User: The target is a carbonic anhydrase from Streptomyces: MQYLIDQVRVFRARAAAHTLHLAGLTQHHRPRAMLISCSDARVVPALLTAARPGDLFELRTYGGVIPPYDANTPTGESRTIEYAVNELKVADIIVCGHSHCDVVTAAMHDSLTASGITESDDDPAPLTGDVTAAGHWHVLSQLDALSNYPCVVPRLADRSLHLHAWFHEIDTGATLAHHPRASTFLPL

The starting binder is a nanobody, numbered sequentially along its chain: DVQLVESGGGLVQAGGSLRVSCAASGRTASIRVEGWFRQAPGKEREFVAAIIWLFDATYYADSVKGRFTISRDSAKNTVYLQMNSLKPEDTAVYYCAAVDQASISPFYFSHGWDYWGQGTQVTVSS

The predicted pose of the binder on its target:
């Protein structure tokens, strides 16, 4: 904890040294995009994109999960998405998944258990090499849920909003994007 | 309720091609993910292919990659599986499946799917 406190205490000096113009941030923010990602500590959107303060409107959740829209049960996630679309009027929303996602791995283990497949704690059954495919599927599934939000649907139809599926490989630092015509994730 | 009906199964010689179809009816507006599973006699039901409505993103089992193509026709509420270069090992009952909403469950596990068709037999002779 003390390290974080020490860094906060010197932040104003660090911001001045890097020519961050903090005074300009008191006006309306106009983010370049909304970025939705996992809360995993190894995923750092500002570092990944070299975003400056005000560039990204972020939503960080367990696994980057986007709840299905439900008008009767608003969530922190749905309100955050609606604010980005309706008030900030973002033109781009990115769902960024990542390799080595504990949420994806836990979902795979839960599915194996429900299928009656037994794993050892000392030597868990190898997933069929599909962990990456499961991660890619997860990103697309969350983005699909987003595409059904009532605030999003008309903005997709008139092309004033674009959705992007990204996948960050923690071990290589590479970031892939889904290309619909290729029907696959490819390097950005 | 959603109802799924497969058609187009049959007998084909090894190396041949066959297209199976899955027509969806009922309350289909919530269907965002569709796919195919198959079950050979004495074996577990296994994943073949899936398609997500978003971007028509497709996924295939390793055993069928390059030979099978999943596609959909939203105007007809129909999903197709084009099967080329068929092998005797492809002999199975082919089941259409669908999910109401995208799930965090991996797509290749059958219990994560909400709706199922009755199946269509595909037999590949050597």
């Amino acid at each position: 904890m003390q390290y974080l406190i020490d860094q906060v205490r010197v932040f104003r000096a660090r911001a001045a040294a890097h020519t961050l113009h903090l005074a300009g941030l008191t006006q309306h923010h106009r983010p370049r995009a909304m970025l939705i990602s996992c809360s995993d500590a190894r995923v750092v959107p500002a570092l990944l994109t070299a975003a400056r303060p005000g560039d990204l409107f972020e939503l960080r959740t367990y696994g980057g999960v986007i709840p299905p829209y439900d008008a009767n049960t608003p969530t922190g996630e749905s309100r955050t998405i609606e604010y980005a679309v309706n008030e900030l009027k973002v033109a781009d929303i990115i769902v960024c998944g990542h390799s080595h996602c504990d949420v994806v791995t836990a979902a795979m283990h839960d599915s194996l258990t429900a299928s009656g497949i037994t794993e050892s704690d000392d030597d868990p059954a190898p997933l069929t090499g599909d962990v990456t495919a499961a991660g890619h599927w997860h990103v697309l599934s969350q983005l699909d849920a987003l595409s059904n939000y009532p605030c999003v649907v008309p903005r997709l139809a008139d092309r004033s909003l674009h959705l992007h599926a990204w996948f960050h490989e923690i071990d290589t630092g590479a970031t892939l994007a889904h290309h619909p015509r290729a029907s696959t994730f490819l390097p950005l | 309720d959603v109802q799924l009906v497969e058609s187009g199964g049959g007998l084909v010689q090894a190396g041949g091609s066959l297209r199976v179809s899955c027509a969806a009816s009922g309350r289909t507006a919530s269907i965002r993910v569709e796919g195919w599973f198959r079950q050979a006699p004495g074996k577990e039901r296994e994943f073949v292919a899936a398609i997500i409505w978003l971007f028509d993103a497709t996924y295939y089992a390793d055993s069928v990659k390059g030979r099978f193509t999943i596609s959909r026709d939203s105007a007809k509420n129909t999903v197709y599986l084009q099967m080329n270069s068929l092998k005797p090992e492809d002999t199975a009952v082919y089941y259409c499946a669908a999910v109401d909403q995208a799930s965090i469950s991996p797509f290749y596990f059958s219990h994560g799917w909400d709706y199922w068709g009755q199946g269509t037999q595909v037999t590949v002779s050597s």

Expert: The structures and binding outcomes here are all predictions, with no experimental measurements behind them.

User: What is your best estimate: does Phe55Gly in the binder strengthen, weaken or preserve binding?

Expert: It weakens binding greatly, by this estimate. Phe55, in CDR2, rests against the target's Leu140, Leu143, His178 and Pro180. Glycine has no side chain to cover this largely nonpolar patch, which probably explains why the variant has no reliable binding pose. The starting design remains the template.

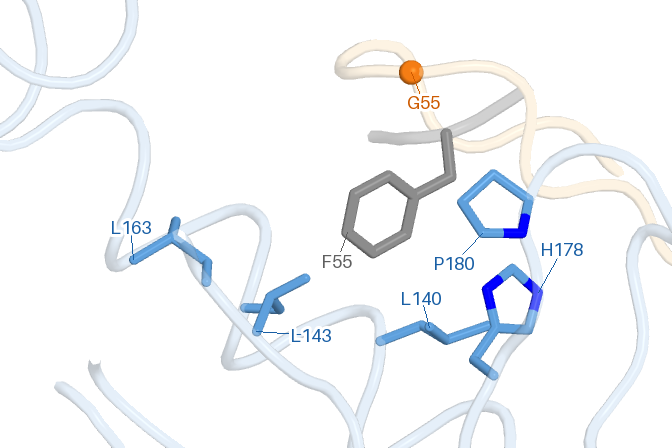
Phe55Gly near target Leu140, Leu143, His178 and Pro180, with the old side chain gray, the new residue orange and the target's residues blue. Only one of the repeated predictions is pictured each time, with dashes for its possible hydrogen bonds; only those that persist from model to model count as bonds in the text.

User: Would the nanobody bind better or worse after Leu54Phe/Tyr59Gly?

Expert: Worse, the prediction says, so neither CDR2 mutation is kept. Leu54 touches target Leu143 and Asp144 and makes a backbone hydrogen bond to the latter, whereas phenylalanine meets Ser147, Leu156 and Leu163 instead. Tyr59 lies against target Trp137 and Leu140, while glycine only grazes Trp137. Either change could be responsible.

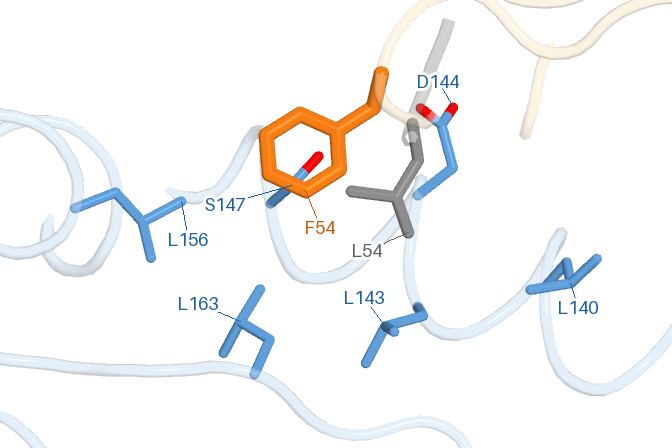
Leu54Phe near target Leu143, Asp144, Ser147, Leu156 and Leu163.

User: Does Asp56Thr/Phe107Tyr make this a better or a worse binder?

Expert: A far worse binder, as modelled. Asp56 in CDR2 only brushes target Ser183, while Phe107 in CDR3 sits against target Ala133 and Trp137. An added hydroxyl may suit that nonpolar spot poorly, but the variant cannot be placed with confidence and the two effects cannot be separated.

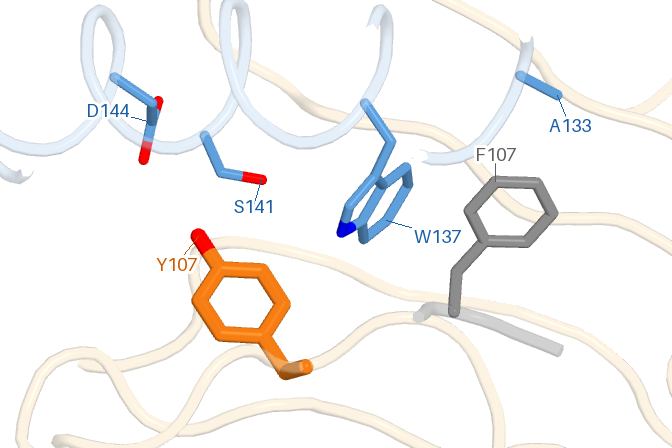
Phe107Tyr laid onto the template's pose, near target Ala133 and Trp137.

User: Is it correct to say that Tyr59Ser/Phe109Thr outperforms the template?

Expert: No, it is predicted to underperform badly. In the template, Tyr59 covers target Trp137 and Leu140, and Phe109 in CDR3 meets target Ser111 and Leu112. With small polar side chains replacing both rings, no convincing pose emerges, plausibly because too little nonpolar surface is buried.

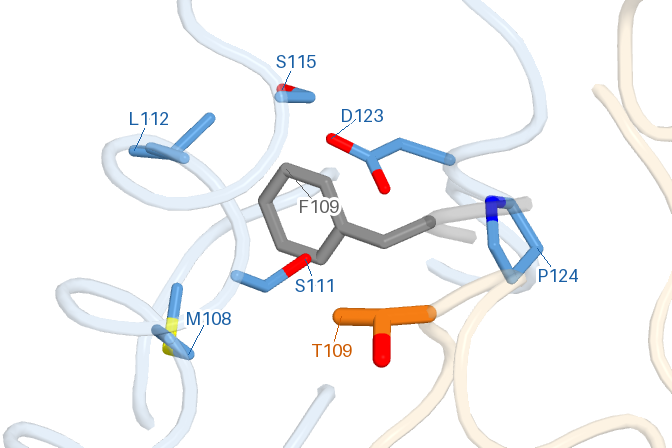
Phe109Thr near target Met108, Ser111 and Leu112.

User: Does Ile52Met improve complementarity at the interface?

Expert: Yes, predicted binding improves. Ile52 in CDR2 contacts Trp137, Leu140 and Asp144 on a target helix. Methionine keeps these and adds Ser141, suggesting that a longer, unbranched chain follows the helix more closely. The pose shifts: binder Tyr59 reaches target Ala133 and binder Lys65 forms a salt bridge with target Asp130, while hydrogen bonds from binder Arg32 to target Ser147 and from binder Thr58 to target Ser183 disappear. This variant becomes the template.

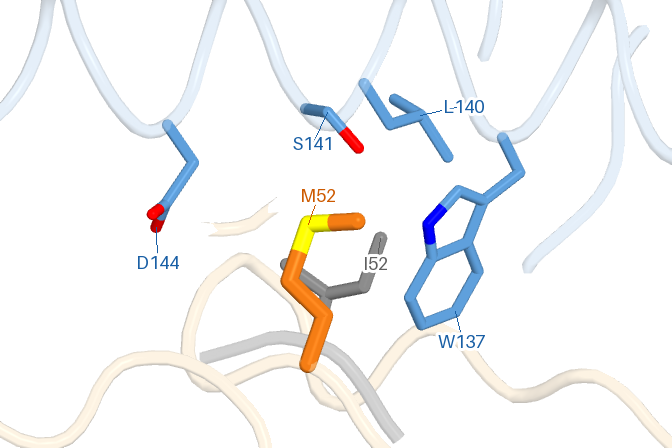
Ile52Met near target Trp137, Leu140, Ser141 and Asp144.

User: By your estimate, does Ala102Gln strengthen, weaken or preserve binding?

Expert: It preserves it, by this estimate. Ala102 in CDR3 already touches target Ser141, and glutamine adds a hydrogen bond to it. As the pose moves, binder Leu54 and Thr58 gain hydrogen bonds to target Asp144 and Ser183, respectively, but binder Phe55 leaves target Leu140 and the Lys65 salt bridge breaks. The gains and losses may cancel, and the template keeps alanine.

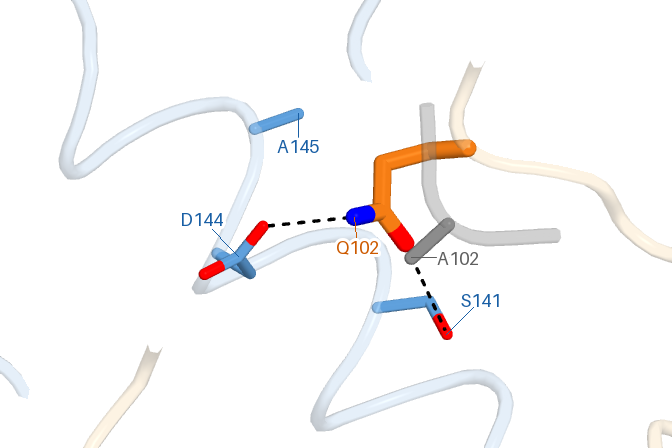
Ala102Gln near target Ser141, Asp144 and Ala145.

User: Would binding be better or worse after Arg32Met?

Expert: Much worse, according to the prediction. Arg32 in CDR1 lies against target Asp144 and Asn148, forming a salt bridge with the aspartate. Methionine is long but uncharged, and it leaves the binder without a dependable pose. This step suggests that the positive, hydrogen-bonding tip of arginine is what matters.

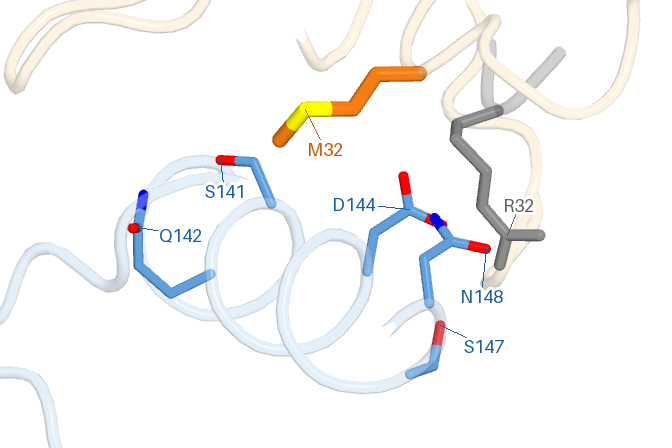
Arg32Met near target Asp144, Ser147 and Asn148.

User: How do you assess Phe55Gly/Phe107Leu: a better binder or a worse one?

Expert: A much worse one is expected. Phe55 gives up the patch around target Leu140 and Leu143, and Phe107, now against target Ala134, loses its ring. No trustworthy pose results. Phe55Gly alone is very damaging in the starting design, so this says little about leucine at 107.

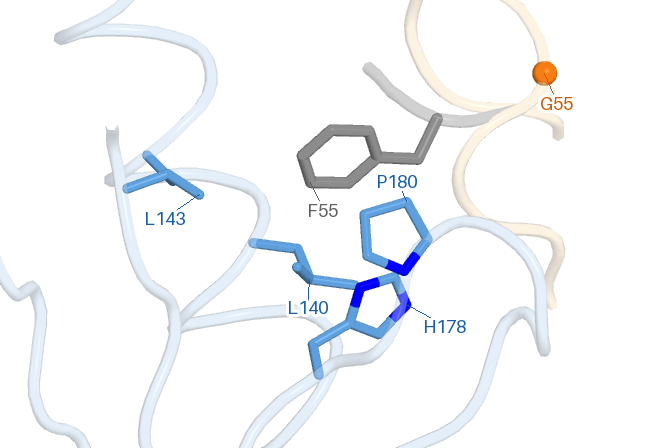
Phe55Gly laid onto the template's pose, near target Leu140, Leu143, His178 and Pro180.

User: Is it correct that the Pro106Val variant outperforms the template?

Expert: Correct, it outperforms it in the prediction. Pro106 in CDR3 has no consistent target contact in the template, whereas valine settles against target Trp137. That nonpolar contact may help, as may releasing the backbone from proline's ring. In the shifted pose, binder Arg32, Leu54 and Thr58 hydrogen-bond to target Ser147, Asp144 and Ser183, respectively, and the binder's Lys65 salt bridge is lost. The template now carries Ile52Met/Pro106Val.

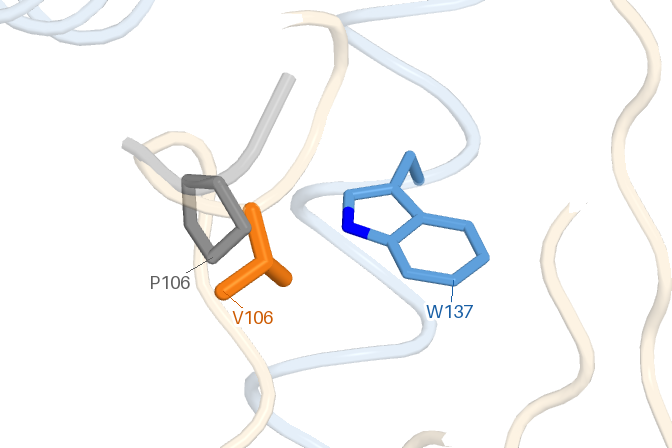
Pro106Val beside target Trp137.

User: Does Phe55Gly improve complementarity on this template?

Expert: No, computed binding worsens sharply. Of the patch that the ring covers, glycine only skims target Pro180. The binder shifts, and its Met52 contact and Leu54 hydrogen bond with target Asp144 both go, while its Tyr108 replaces Ile104 against target Met108. The ring seems to help hold its neighbours in place.

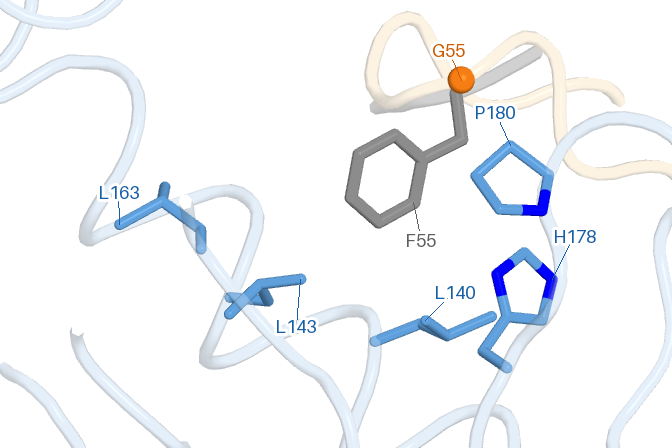
Phe55Gly near target Leu140, Leu143, Leu163, His178 and Pro180.

User: Would you estimate that Phe55Gly/Phe107Asn strengthens, weakens or preserves binding?

Expert: It weakens it severely, by this estimate. Besides losing the ring at 55, the binder gets a small polar amide where Phe107 meets target Ala133, Ala134 and Trp137, and its placement becomes uncertain. Stripping both nonpolar contacts is a likely cause, though the asparagine's share is unknown.

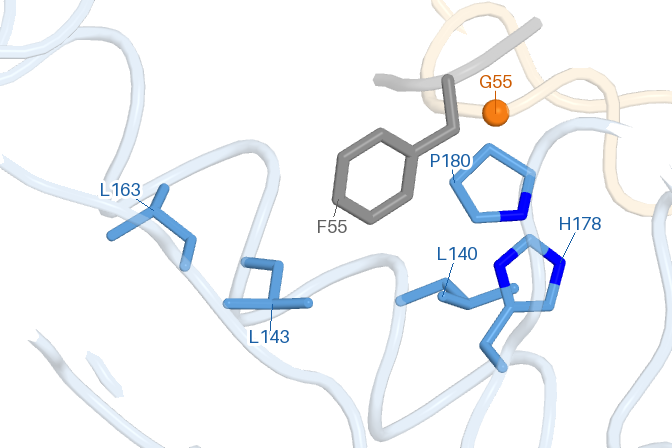
Phe55Gly with target Leu140, Leu143, His178 and Pro180 around it.

User: Would the nanobody bind better or worse with Ile104Leu/Phe109Tyr?

Expert: Better, as modelled. Both mutations lie in CDR3. Leu104 keeps isoleucine's contacts with target Ala107, Ala134 and His138 and trades Met108 for Val103 and Val104, perhaps because its branching fits better between these helices. Tyr109 leaves target Ser111 and Leu112 for the loop residues Pro124, Ala125 and Pro126, and hydrogen-bonds to the backbone of target Met108.

The pose shifts too, bringing the binder's framework residues Phe37 and Phe47 onto target Leu127 and its Phe107 onto target Thr128. Binder Val106 and His111 lose target Trp137 and Ala114, respectively. Neither mutation can be credited alone, and both join the template.

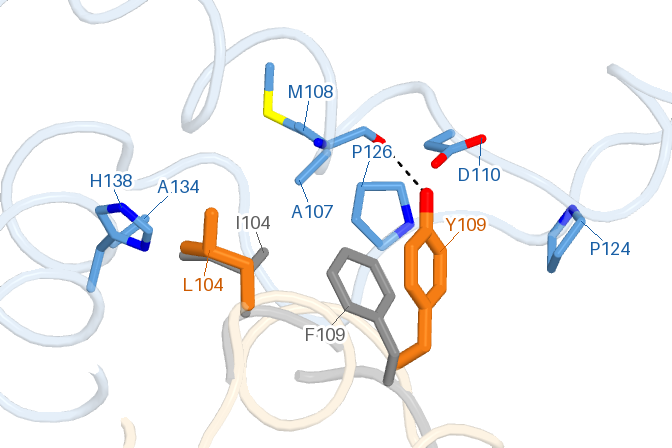
Ile104Leu/Phe109Tyr near target Ala107, Met108, Pro124, Pro126, Ala134 and His138.

User: Does Arg32Ile/Ser110Tyr turn this into a better or a worse binder?

Expert: A far worse binder, by prediction. Isoleucine cannot reproduce Arg32's salt bridge to target Asp144 or its hydrogen bond to Ser147. Ser110 in CDR3 hardly reaches target Leu127, and tyrosine adds considerable bulk there. There is no credible pose to inspect, but the lost charge could be enough, as Arg32Met suggests.

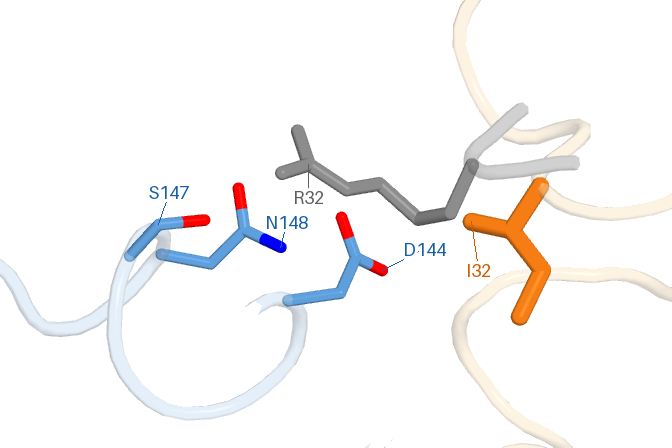
Arg32Ile near target Asp144, Ser147 and Asn148.

User: Is it fair to say that Leu104Met outperforms the template?

Expert: No, it is expected to underperform. Methionine retains target Val104, Ala134 and His138 but loses Val103 and Ala107. Binder Phe37 and Phe47 also come off target Leu127, and binder Leu54 off target Leu140, although binder Tyr109 gains target Ala114. Leucine's forked end appears to fill this site better than a straight chain, and Leu104 stays.

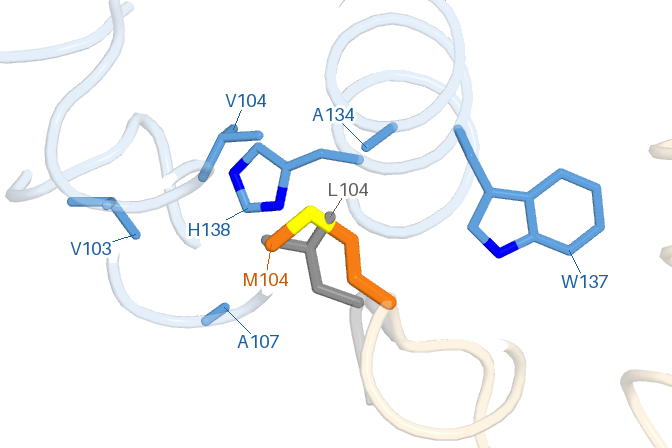
Leu104Met near target Val103, Val104, Ala107, Ala134 and His138.

User: Does Arg32Leu/Ser110Tyr improve the fit at the interface?

Expert: No, modelled binding worsens greatly, and no pose is well supported. Leucine offers target Asp144 and Ser147 neither a charge nor a side-chain hydrogen bond, which fits the other replacements of Arg32. Tyrosine at binder position 110, near target Leu127, again comes paired, so its own effect is unresolved.

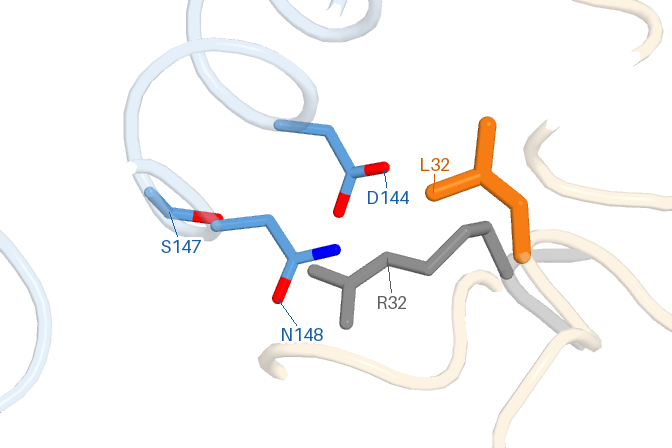
Arg32Leu laid onto the template's pose, near target Asp144, Ser147 and Asn148.

User: On the current template, does Phe55Gly strengthen, weaken or preserve binding?

Expert: It weakens it greatly, by this estimate. The ring's contacts with target Leu140, Leu143 and His178 vanish, leaving a faint touch on Pro180, and binder Leu54 also loses target Leu140. The overall pose holds, which points to local packing as the main cost.

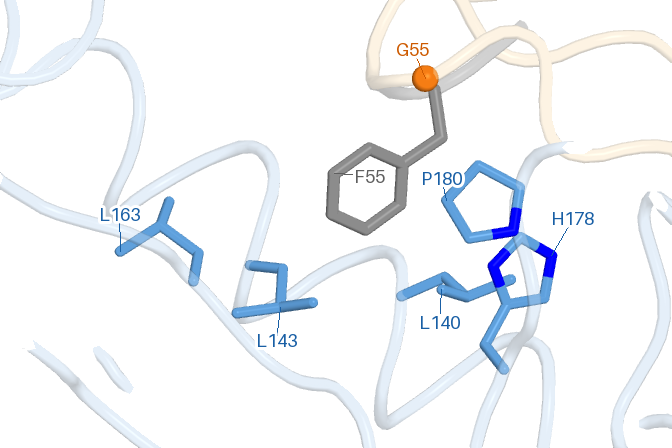
Phe55Gly beside target Leu140, Leu143, His178 and Pro180.

User: Would binding be better or worse after Phe55Gly/Ala102Pro?

Expert: Far worse, the prediction says. Gly55 exchanges the ring's packing for a backbone hydrogen bond to target Ser183, and Pro102 touches target Asp144 as well as Ser141. The binder moves, setting its Val106 on target Trp137 and its Tyr109 on target Ser111, but its Arg32, Phe37 and Met52 lose target Ser147, Leu127 and Asp144, respectively. The new contacts apparently cannot make up for the ring, and the template is unchanged.

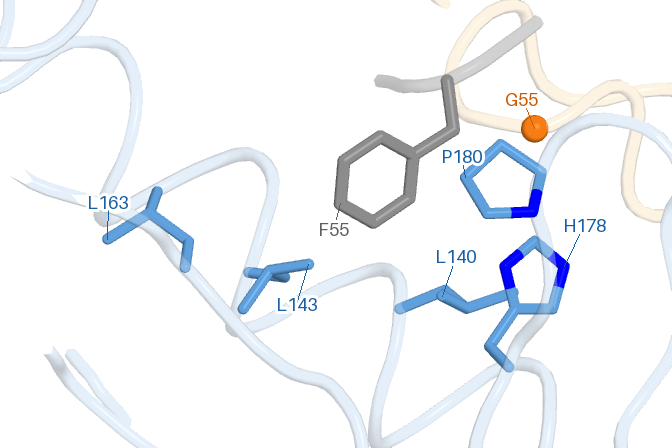
Phe55Gly among target Leu140, Leu143, Leu163, His178 and Pro180.

User: Which design comes out best overall?

Expert: The one carrying Ile52Met/Ile104Leu/Pro106Val/Phe109Tyr, which has a confidently modelled interface and is predicted to bind far better than the start: DVQLVESGGGLVQAGGSLRVSCAASGRTASIRVEGWFRQAPGKEREFVAAIMWLFDATYYADSVKGRFTISRDSAKNTVYLQMNSLKPEDTAVYYCAAVDQASLSVFYYSHGWDYWGQGTQVTVSS

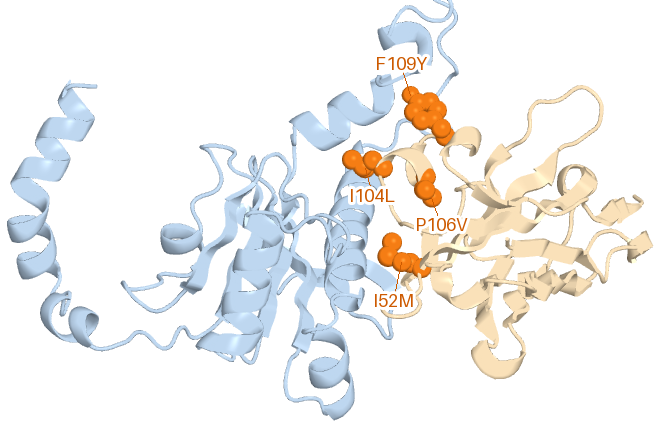
The whole final complex, with the target pale blue, the binder pale orange and the side chains that differ from the start as orange spheres.

User: What does this target want from a binder?

Expert: The predictions favor broad nonpolar coverage of the helical surface around target Trp137, supplied by binder Val33, Ala50, Met52, Tyr59 and Phe107, with flexible methionine preferred over isoleucine at 52. Two binder residues appear to anchor the interface: a positive arginine at 32 opposite target Asp144, and an aromatic ring at 55 over target Leu140, Leu143, His178 and Pro180.

In CDR3, they favor valine over proline at 106, and leucine at 104 together with tyrosine at 109, a pairing that also brings the framework against target Leu127. They argue against glycine at 55, uncharged hydrophobic residues at 32 and methionine at 104. Shrinking binder Tyr59 or replacing Phe107 also looks risky, though that evidence comes only from paired mutations. An extra hydrogen bond, as with glutamine at 102, need not improve predicted binding when other contacts are lost.